Side-chain swaps in a minibinder against the intersectin-2 EH domain

The surface this binder covers on the EH domain of mouse intersectin-2 is a helical face with exposed aromatic side chains, bordered by an acidic loop. The 89-residue minibinder lays its third helix across that face. All structures and outcomes here are computed from predicted interfaces rather than measured.

Target sequence: SRLKYRQKFNSLDKGMSGYLSGFQARNALLQSNLSQTQLATIWTLADIDGDGQLKAEEFILAMHLTDMAKAGQPLPLTLPPELVPPSFRG

Starting binder: SFLDLIAKLYGISPKVKRKIRKDVEEVMNTEYGFYFIMMILRAKKFRMSVRKAVRMFRKNLKEAGASKKEIKKFSRIGERVLKKIYASQ

Co-folded model of the target and the binder:
Amino acid sequence: SRLKYRQKFNSLDKGMSGYLSGFQARNALLQSNLSQTQLATIWTLADIDGDGQLKAEEFILAMHLTDMAKAGQPLPLTLPPELVPPSFRG
Amino acid sequence: SFLDLIAKLYGISPKVKRKIRKDVEEVMNTEYGFYFIMMILRAKKFRMSVRKAVRMFRKNLKEAGASKKEIKKFSRIGERVLKKIYASQ
Repeated sequence: SRLKYRQKFNSLDKGMSGYLSGFQARNALLQSNLSQTQLATIWTLADIDGDGQLKAEEFILAMHLTDMAKAGQPLPLTLPPELVPPSFRG
Repeated sequence: SFLDLIAKLYGISPKVKRKIRKDVEEVMNTEYGFYFIMMILRAKKFRMSVRKAVRMFRKNLKEAGASKKEIKKFSRIGERVLKKIYASQ
């Protein structure tokens, strides 16, 4: 599923900027039937850099969190260390 | 409710909850609620100033196609809510 999410990112980042805005990410996540609060929470958890945009690794994390929420798992308010992508670990 | 989430996240009192309820409900009843939620959550996560948080909220509203009137209205709502939260910290 990592490849599937990466392909989804590439299809959304048509300008090849390397980022998705909150607007683009919201549109991509609308198919999940999650609430506005759940979606905004997912986006905020995935935005590790705090720059207001999602890089590909952050988007992949957002898609994993979306799948967790769709399966009925409660979303944490802070990102557990085990979910932080290796590229963001010190 | 998102008001309850704000209260949990920021540790705000029932008095502060009452002060922000109308503003929160007004924005949450629109499609812009998503961006308002982002503003509140990001302000906490990244310890943003009110000015920076509202600036980013405005940018998101503009990108989402909000009119100038909508941007002005919801920016003021966002500012009022976040100021009341921060004043209570």

Each round makes one or more swaps in the template, meaning the best binder so far, and is judged against it.

Q: Is this binder improved by R42E?

A: It appears so in the prediction, and the swap enters the template. In helix 3, binder Arg42 forms a salt bridge with target Asp47, lies against Trp43 and hydrogen-bonds to the Gly50 backbone. Glu42 instead touches target Thr44 and brings a like charge near Asp47. Binder Leu41 gains target Ala40, while helix 4 loses target Ser21 and Phe23. These contacts do not readily explain the gain.

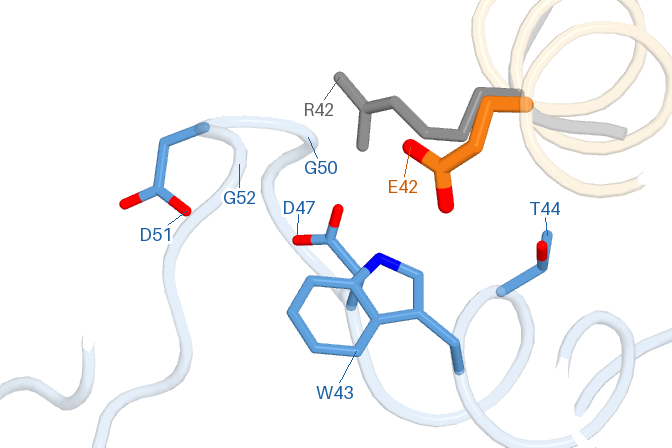
R42E, with the old side chain gray, the new one orange and target residues, including Trp43, Thr44 and Asp47, blue. In every panel, a dashed line is a polar contact in that particular model; the discussion ignores those that don't recur across predictions.

Q: Is binding better after L9V and F34Y, or not?

A: Better, by prediction, and both swaps are kept. Binder position 9, in helix 1, has no lasting target contact either way. In helix 3, Tyr34 keeps the phenylalanine's contacts with target Arg26, Gln36, Leu39 and Ala40 and adds a hydrogen bond to the Gly22 backbone. Helix 4 also regains its contacts. The new hydroxyl is a plausible cause, but neither swap is tested alone.

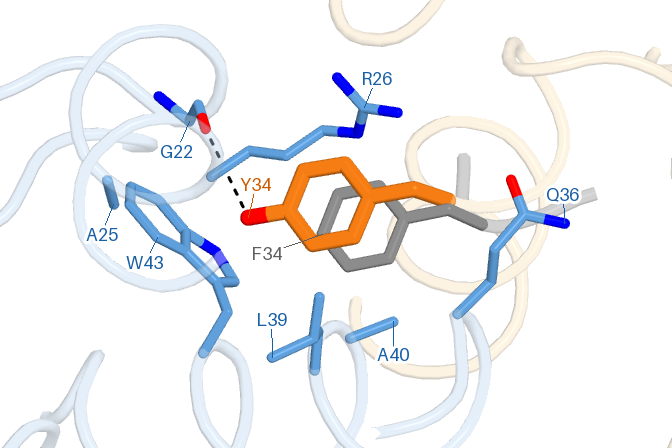
F34Y among target Gly22, Arg26, Gln36, Leu39 and Ala40.

Q: Is the variant with T30L and L41W worse at binding than the template?

A: Yes, it is predicted to be far worse, and the template stays. Binder Thr30, in a loop, only grazes target Gln36, while Leu41 in helix 3 rests against target Thr41 and Thr44. The variant cannot be placed reliably on the target. Tryptophan may be too bulky for the leucine's space, though the loop swap could also contribute.

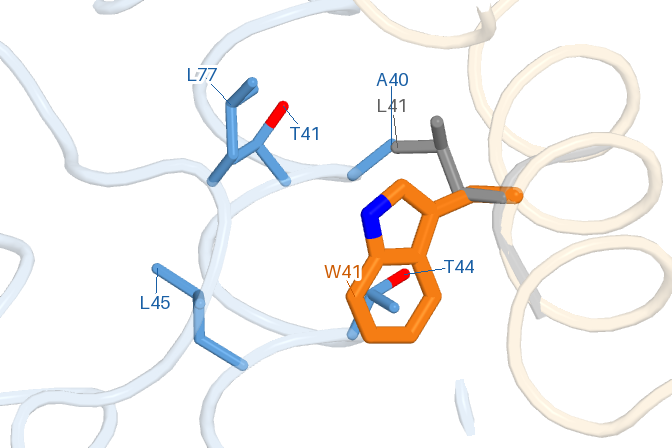
L41W laid onto the earlier design's pose, near target Ala40, Thr41 and Thr44.

Q: How does the variant with Y34F and F46Y fare against the template?

A: It fares far worse in the model and is dropped. Without its hydroxyl, binder residue 34 loses the bond to target Gly22, although the ring now reaches target Leu30. Further along helix 3, Phe46 lies against the target loop at Ile48, Asp49 and Gly50. Tyr46 hydrogen-bonds to the backbone of target Asp47 and Gly50 but leaves Ile48 and Asp49. Either loss could matter.

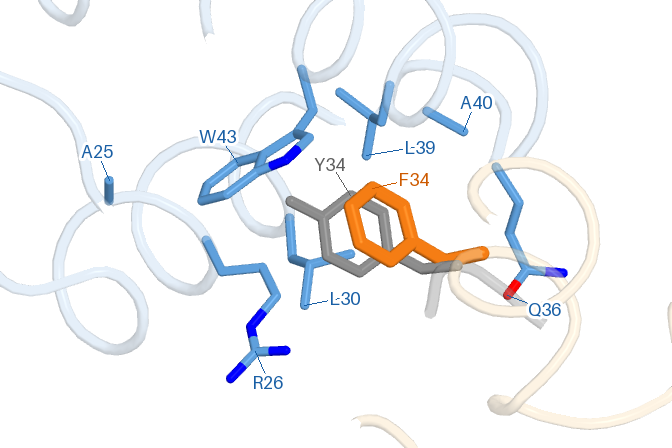
Y34F among target Arg26, Leu30, Gln36 and Leu39.

Q: Is this binder improved by I37K and L41K?

A: It appears not; predicted binding worsens greatly, and neither swap is kept. Binder Ile37 and Leu41, a turn apart on helix 3, cover target Gln36, Thr37, Ala40, Thr41 and Thr44. With the lysines, no dependable bound arrangement emerges. Burying charges against this uncharged stretch is probably costly, though the share of each swap is unknown.

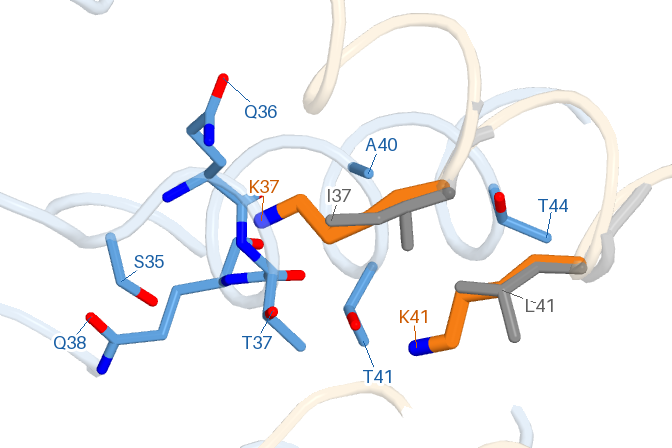
I37K and L41K laid onto the earlier design's pose, beside target Thr37, Ala40 and Thr41.

Q: Is binding better after E42D, or not?

A: Not better; it is computed to be far worse, so glutamate stays. In the current template, binder Glu42 touches target Trp43 and Asp47. The shorter Asp42 hydrogen-bonds to target Trp43 and Thr44 and remains near the like charge of Asp47. It may have less freedom to position its charge comfortably, but the contacts alone do not account for so large a drop.

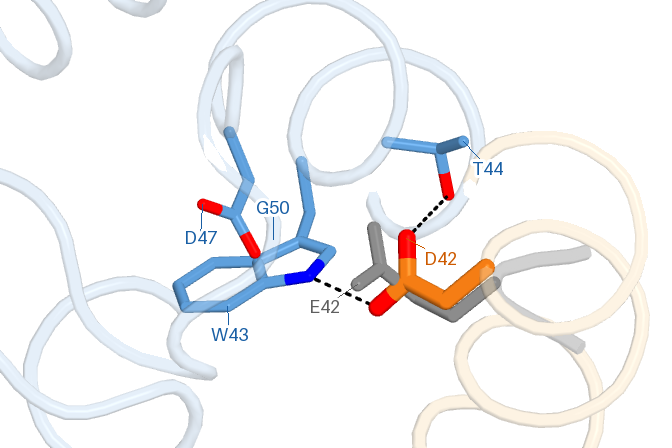
E42D beside target Trp43, Thr44 and Asp47.

Q: Is the I37A variant worse at binding than the template?

A: No, it is predicted to be better, and it becomes the template. Binder Ile37 contacts target Gln36, Thr37 and Ala40, whereas Ala37 only brushes Ala40. In exchange, binder Phe2 reaches target Thr37, binder Thr30 makes a backbone hydrogen bond with target Gln36, and binder Leu41 regains target Ala40. The smaller side chain may let its neighbours settle closer.

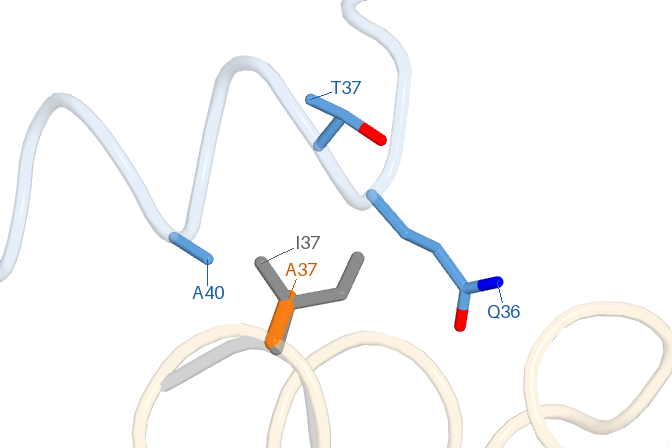
I37A opposite target Gln36, Thr37 and Ala40.

Q: How does the binder fare with Y34E and Y35S?

A: It fares worse by prediction, and the template holds. Binder Glu34 still touches target Gln36 and Leu39 but loses Arg26, Ala40 and the tyrosine's hydrogen bonds. Next door, binder Tyr35 lies against target Phe23 and Arg26, while Ser35 scarcely reaches Arg26. Removing both rings probably leaves this patch poorly covered.

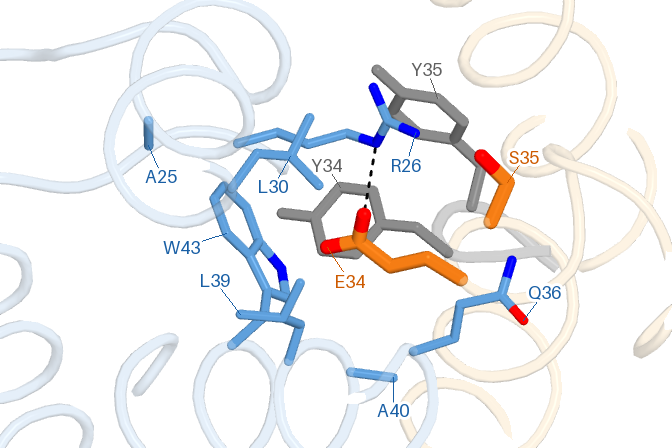
Y34E and Y35S near target Arg26, Gln36 and Leu39.

Q: Is this binder improved by M38K?

A: It appears not; modelled binding worsens sharply, and methionine stays. Both side chains reach from the middle of helix 3 to target Trp43. With lysine, however, binder Tyr34 loses its bond to target Gly22, and binder Tyr35 leaves target Phe23. A positive charge may be unwelcome so near target Arg26, unsettling the neighbouring contacts.

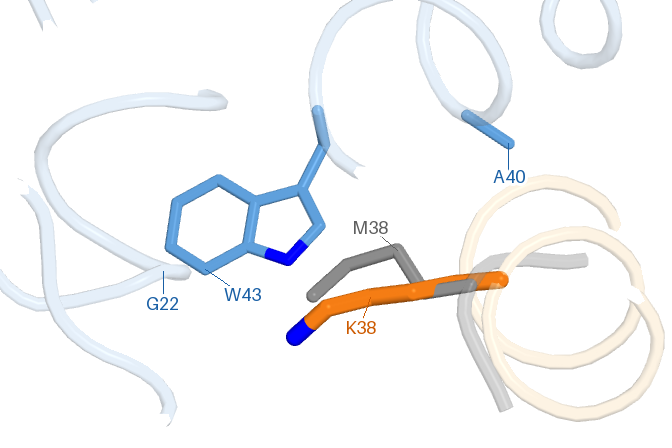
M38K with target Gly22, Ala40 and Trp43.

Q: Is binding better after G33T and K45Q, or not?

A: Not better; the prediction is far worse, and both helix 3 swaps are discarded. Binder Thr33 presses against target Gln36, which glycine hardly meets, and the backbone hydrogen bonds from binder Met28, Thr30 and Tyr34 to that glutamine vanish. Binder Gln45 still touches target Thr44 but lacks the lysine's bonds to the backbone of Thr44 and Asp47. Crowding at one end, lost bonds at the other, or both may be responsible.

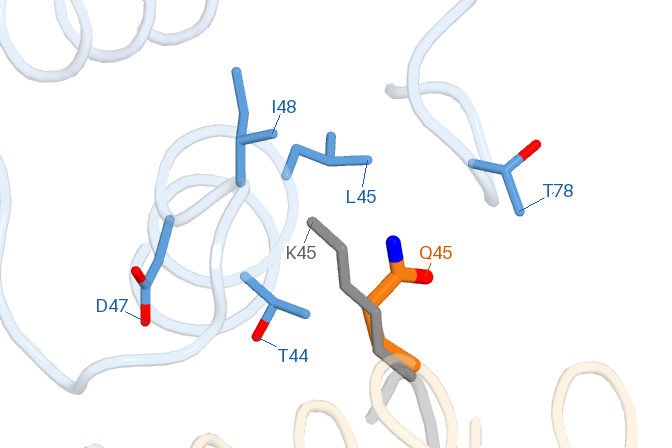
K45Q near target Thr44, Leu45 and Asp47.

Q: Is the A64L variant worse at binding than the template?

A: Yes, it is expected to be worse, so alanine remains. Either side chain contacts target Phe23 from helix 4. With leucine, binder Glu63, Tyr34 and Thr30 lose their hydrogen bonds to target Ser21, Gly22 and Gln36, respectively. The added bulk may nudge the binder out of position.

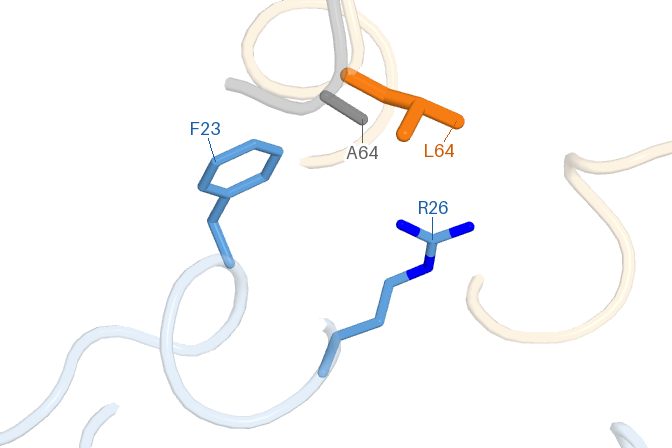
A64L beside target Phe23 and Arg26.

Q: How does the variant with Y35E and E63M compare with the template?

A: It fares worse in the prediction and is set aside. Binder Glu35 forms a salt bridge with target Arg26 but gives up Phe23. In helix 4, Met63 still touches target Phe23 but loses the glutamate's hydrogen bond to Ser21, and binder Ala64 slips off that ring. The salt bridge seems too little to offset the combined losses.

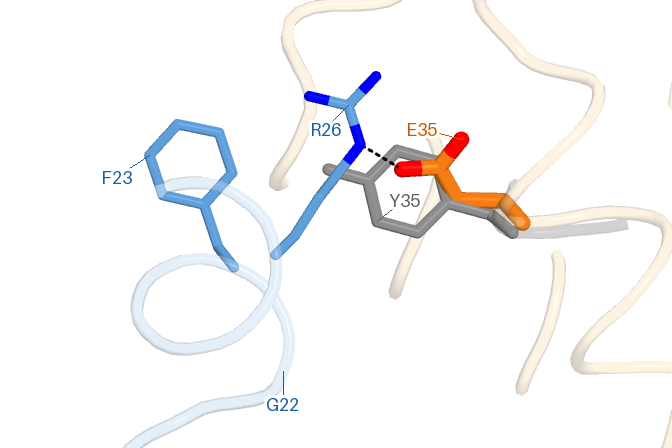
Y35E with target Gly22, Phe23 and Arg26.

Q: Is this binder improved by F2L?

A: It appears not; predicted binding is about the same, and the template keeps Phe2. Both phenylalanine and leucine reach target Thr37 from helix 1, which suggests that this contact does not need an aromatic ring.

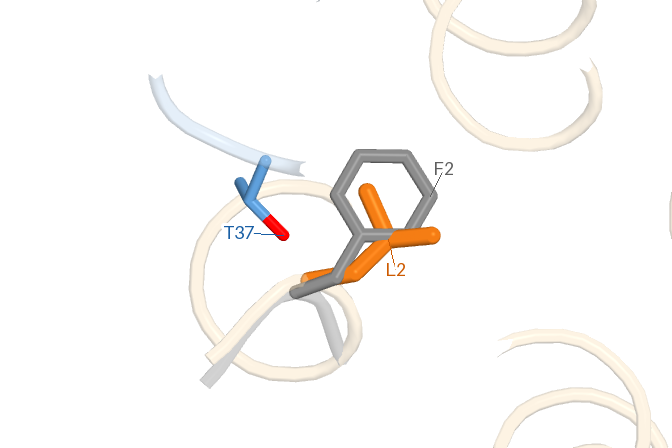
F2L next to target Thr37.

Q: Is binding better after Y35M, or not?

A: Not better; it is modelled as worse, and tyrosine stays. Binder Tyr35 rests against target Phe23 and Arg26, whereas Met35 finds no consistent partner. A flat ring suits both aromatic and arginine neighbours, and a flexible hydrophobic chain is apparently a poor substitute.

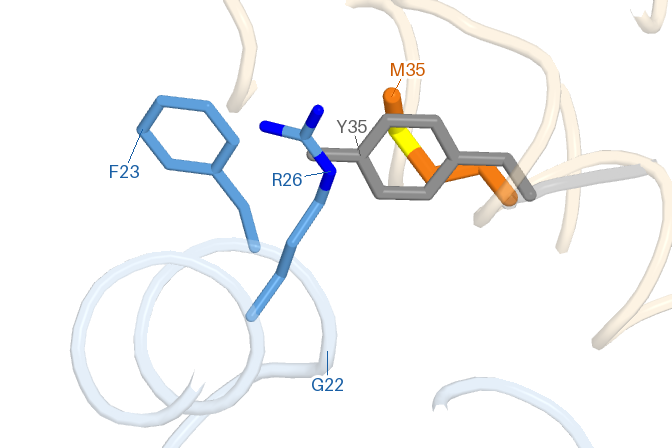
Y35M near target Gly22, Phe23 and Arg26.

Q: Is the E42Y variant worse at binding than the template?

A: Yes, it is computed to be worse and is not kept. Binder Tyr42 removes the like-charge pairing, hydrogen-bonds to target Trp43 and Asp47, and also touches Thr44 and Gly50. Yet binder Tyr34 loses its bond to target Gly22. The local contacts do not explain the decline; fitting the ring may carry a cost elsewhere.

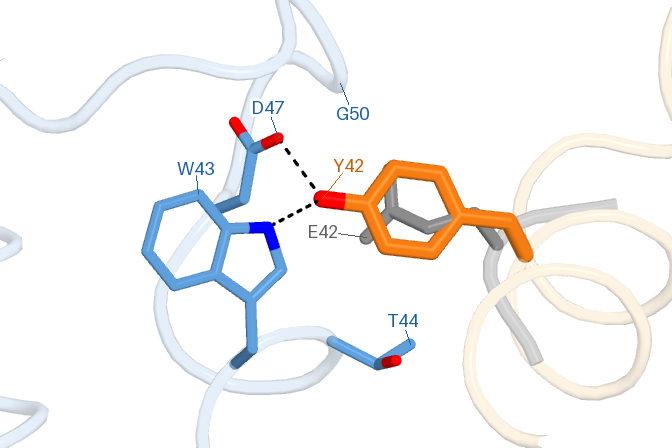
E42Y among target Trp43, Thr44, Asp47 and Gly50.

Q: How does the E42T variant fare against the template?

A: It fares about equally in the model, so Glu42 stays. Binder Thr42 only skims target Trp43 and Thr44, giving up the glutamate's closer contact along with its like charge near target Asp47. These changes may cancel, or glutamate may contribute little in the first place.

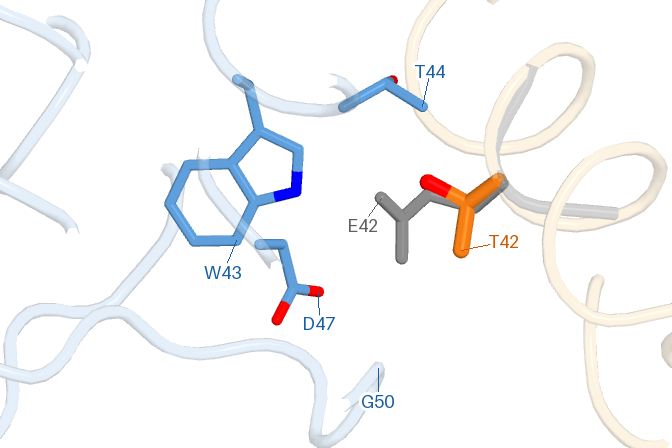
E42T beside target Trp43, Thr44 and Asp47.

Q: Is this binder improved by Y35Q?

A: It appears not; predicted binding worsens, and the template is unchanged. Binder Gln35 holds neither target Phe23 nor Arg26, and binder Thr30 and Tyr34 lose their backbone bonds to target Gln36. As with methionine, the missing ring is the likely cause.

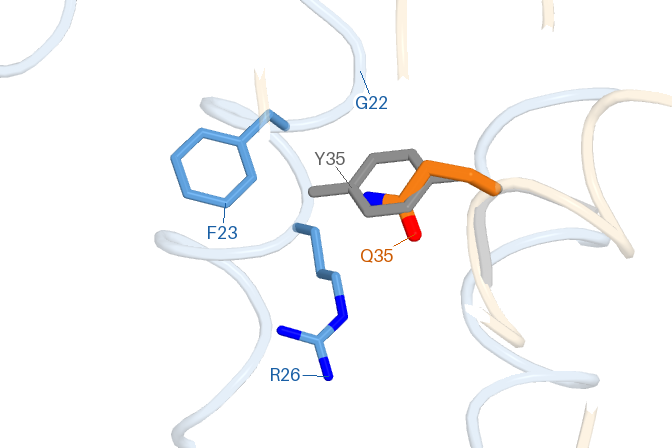
Y35Q near target Gly22, Phe23 and Arg26.

Q: Is binding better after M38E, or not?

A: Not better; it is predicted to be about unchanged, and Met38 stays. Binder Glu38 keeps the contact with target Trp43 and adds a salt bridge to Arg26. Binder Tyr34 loses its bonds to target Gly22 and Gln36, which may offset that gain. The contrast with lysine suggests that the sign of the charge matters here.

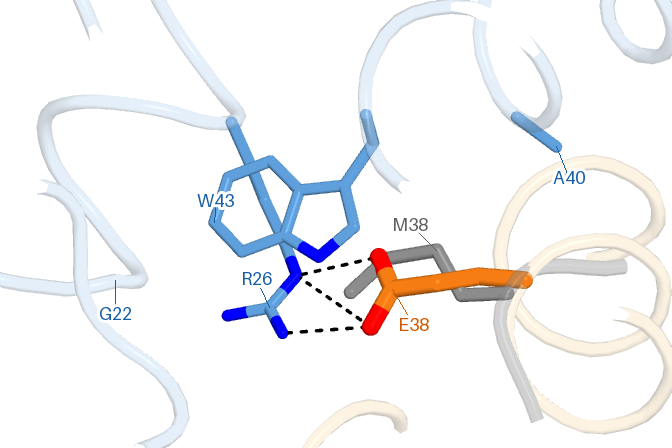
M38E with target Arg26, Ala40 and Trp43.

The best design in the series carries L9V, F34Y, I37A and R42E. It is predicted to bind far better than the start, and its interface is modelled with confidence.

Final binder: SFLDLIAKVYGISPKVKRKIRKDVEEVMNTEYGYYFAMMILEAKKFRMSVRKAVRMFRKNLKEAGASKKEIKKFSRIGERVLKKIYASQ

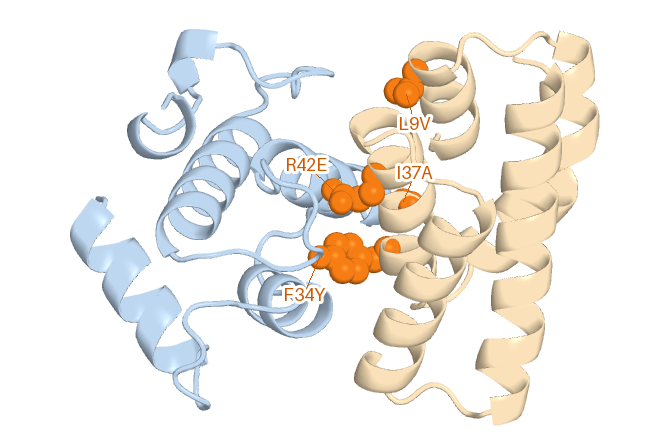
The whole final complex, with the target pale blue, the binder pale orange and side chains that differ from the start as orange spheres.

Against this target, the predictions favor an interface carried by binder helix 3. Tyrosine at position 35, against target Phe23 and Arg26, has the clearest support. Tyrosine also seems preferred at 34, where it reaches the target's Gly22 backbone, though it is never varied alone. Position 37 does better with alanine than isoleucine, and 38 accepts methionine or glutamate over target Trp43. Position 42 favors glutamate or threonine over arginine, aspartate or tyrosine, despite the hydrogen bonds those three offer.

On the weaker evidence of paired swaps, the predictions also favor keeping binder Gly33, Leu41, Lys45, Phe46 and Glu63. They disfavor lysine at binder position 38, lysines at 37 and 41 together, extra bulk at 64, and loss of the ring at 35.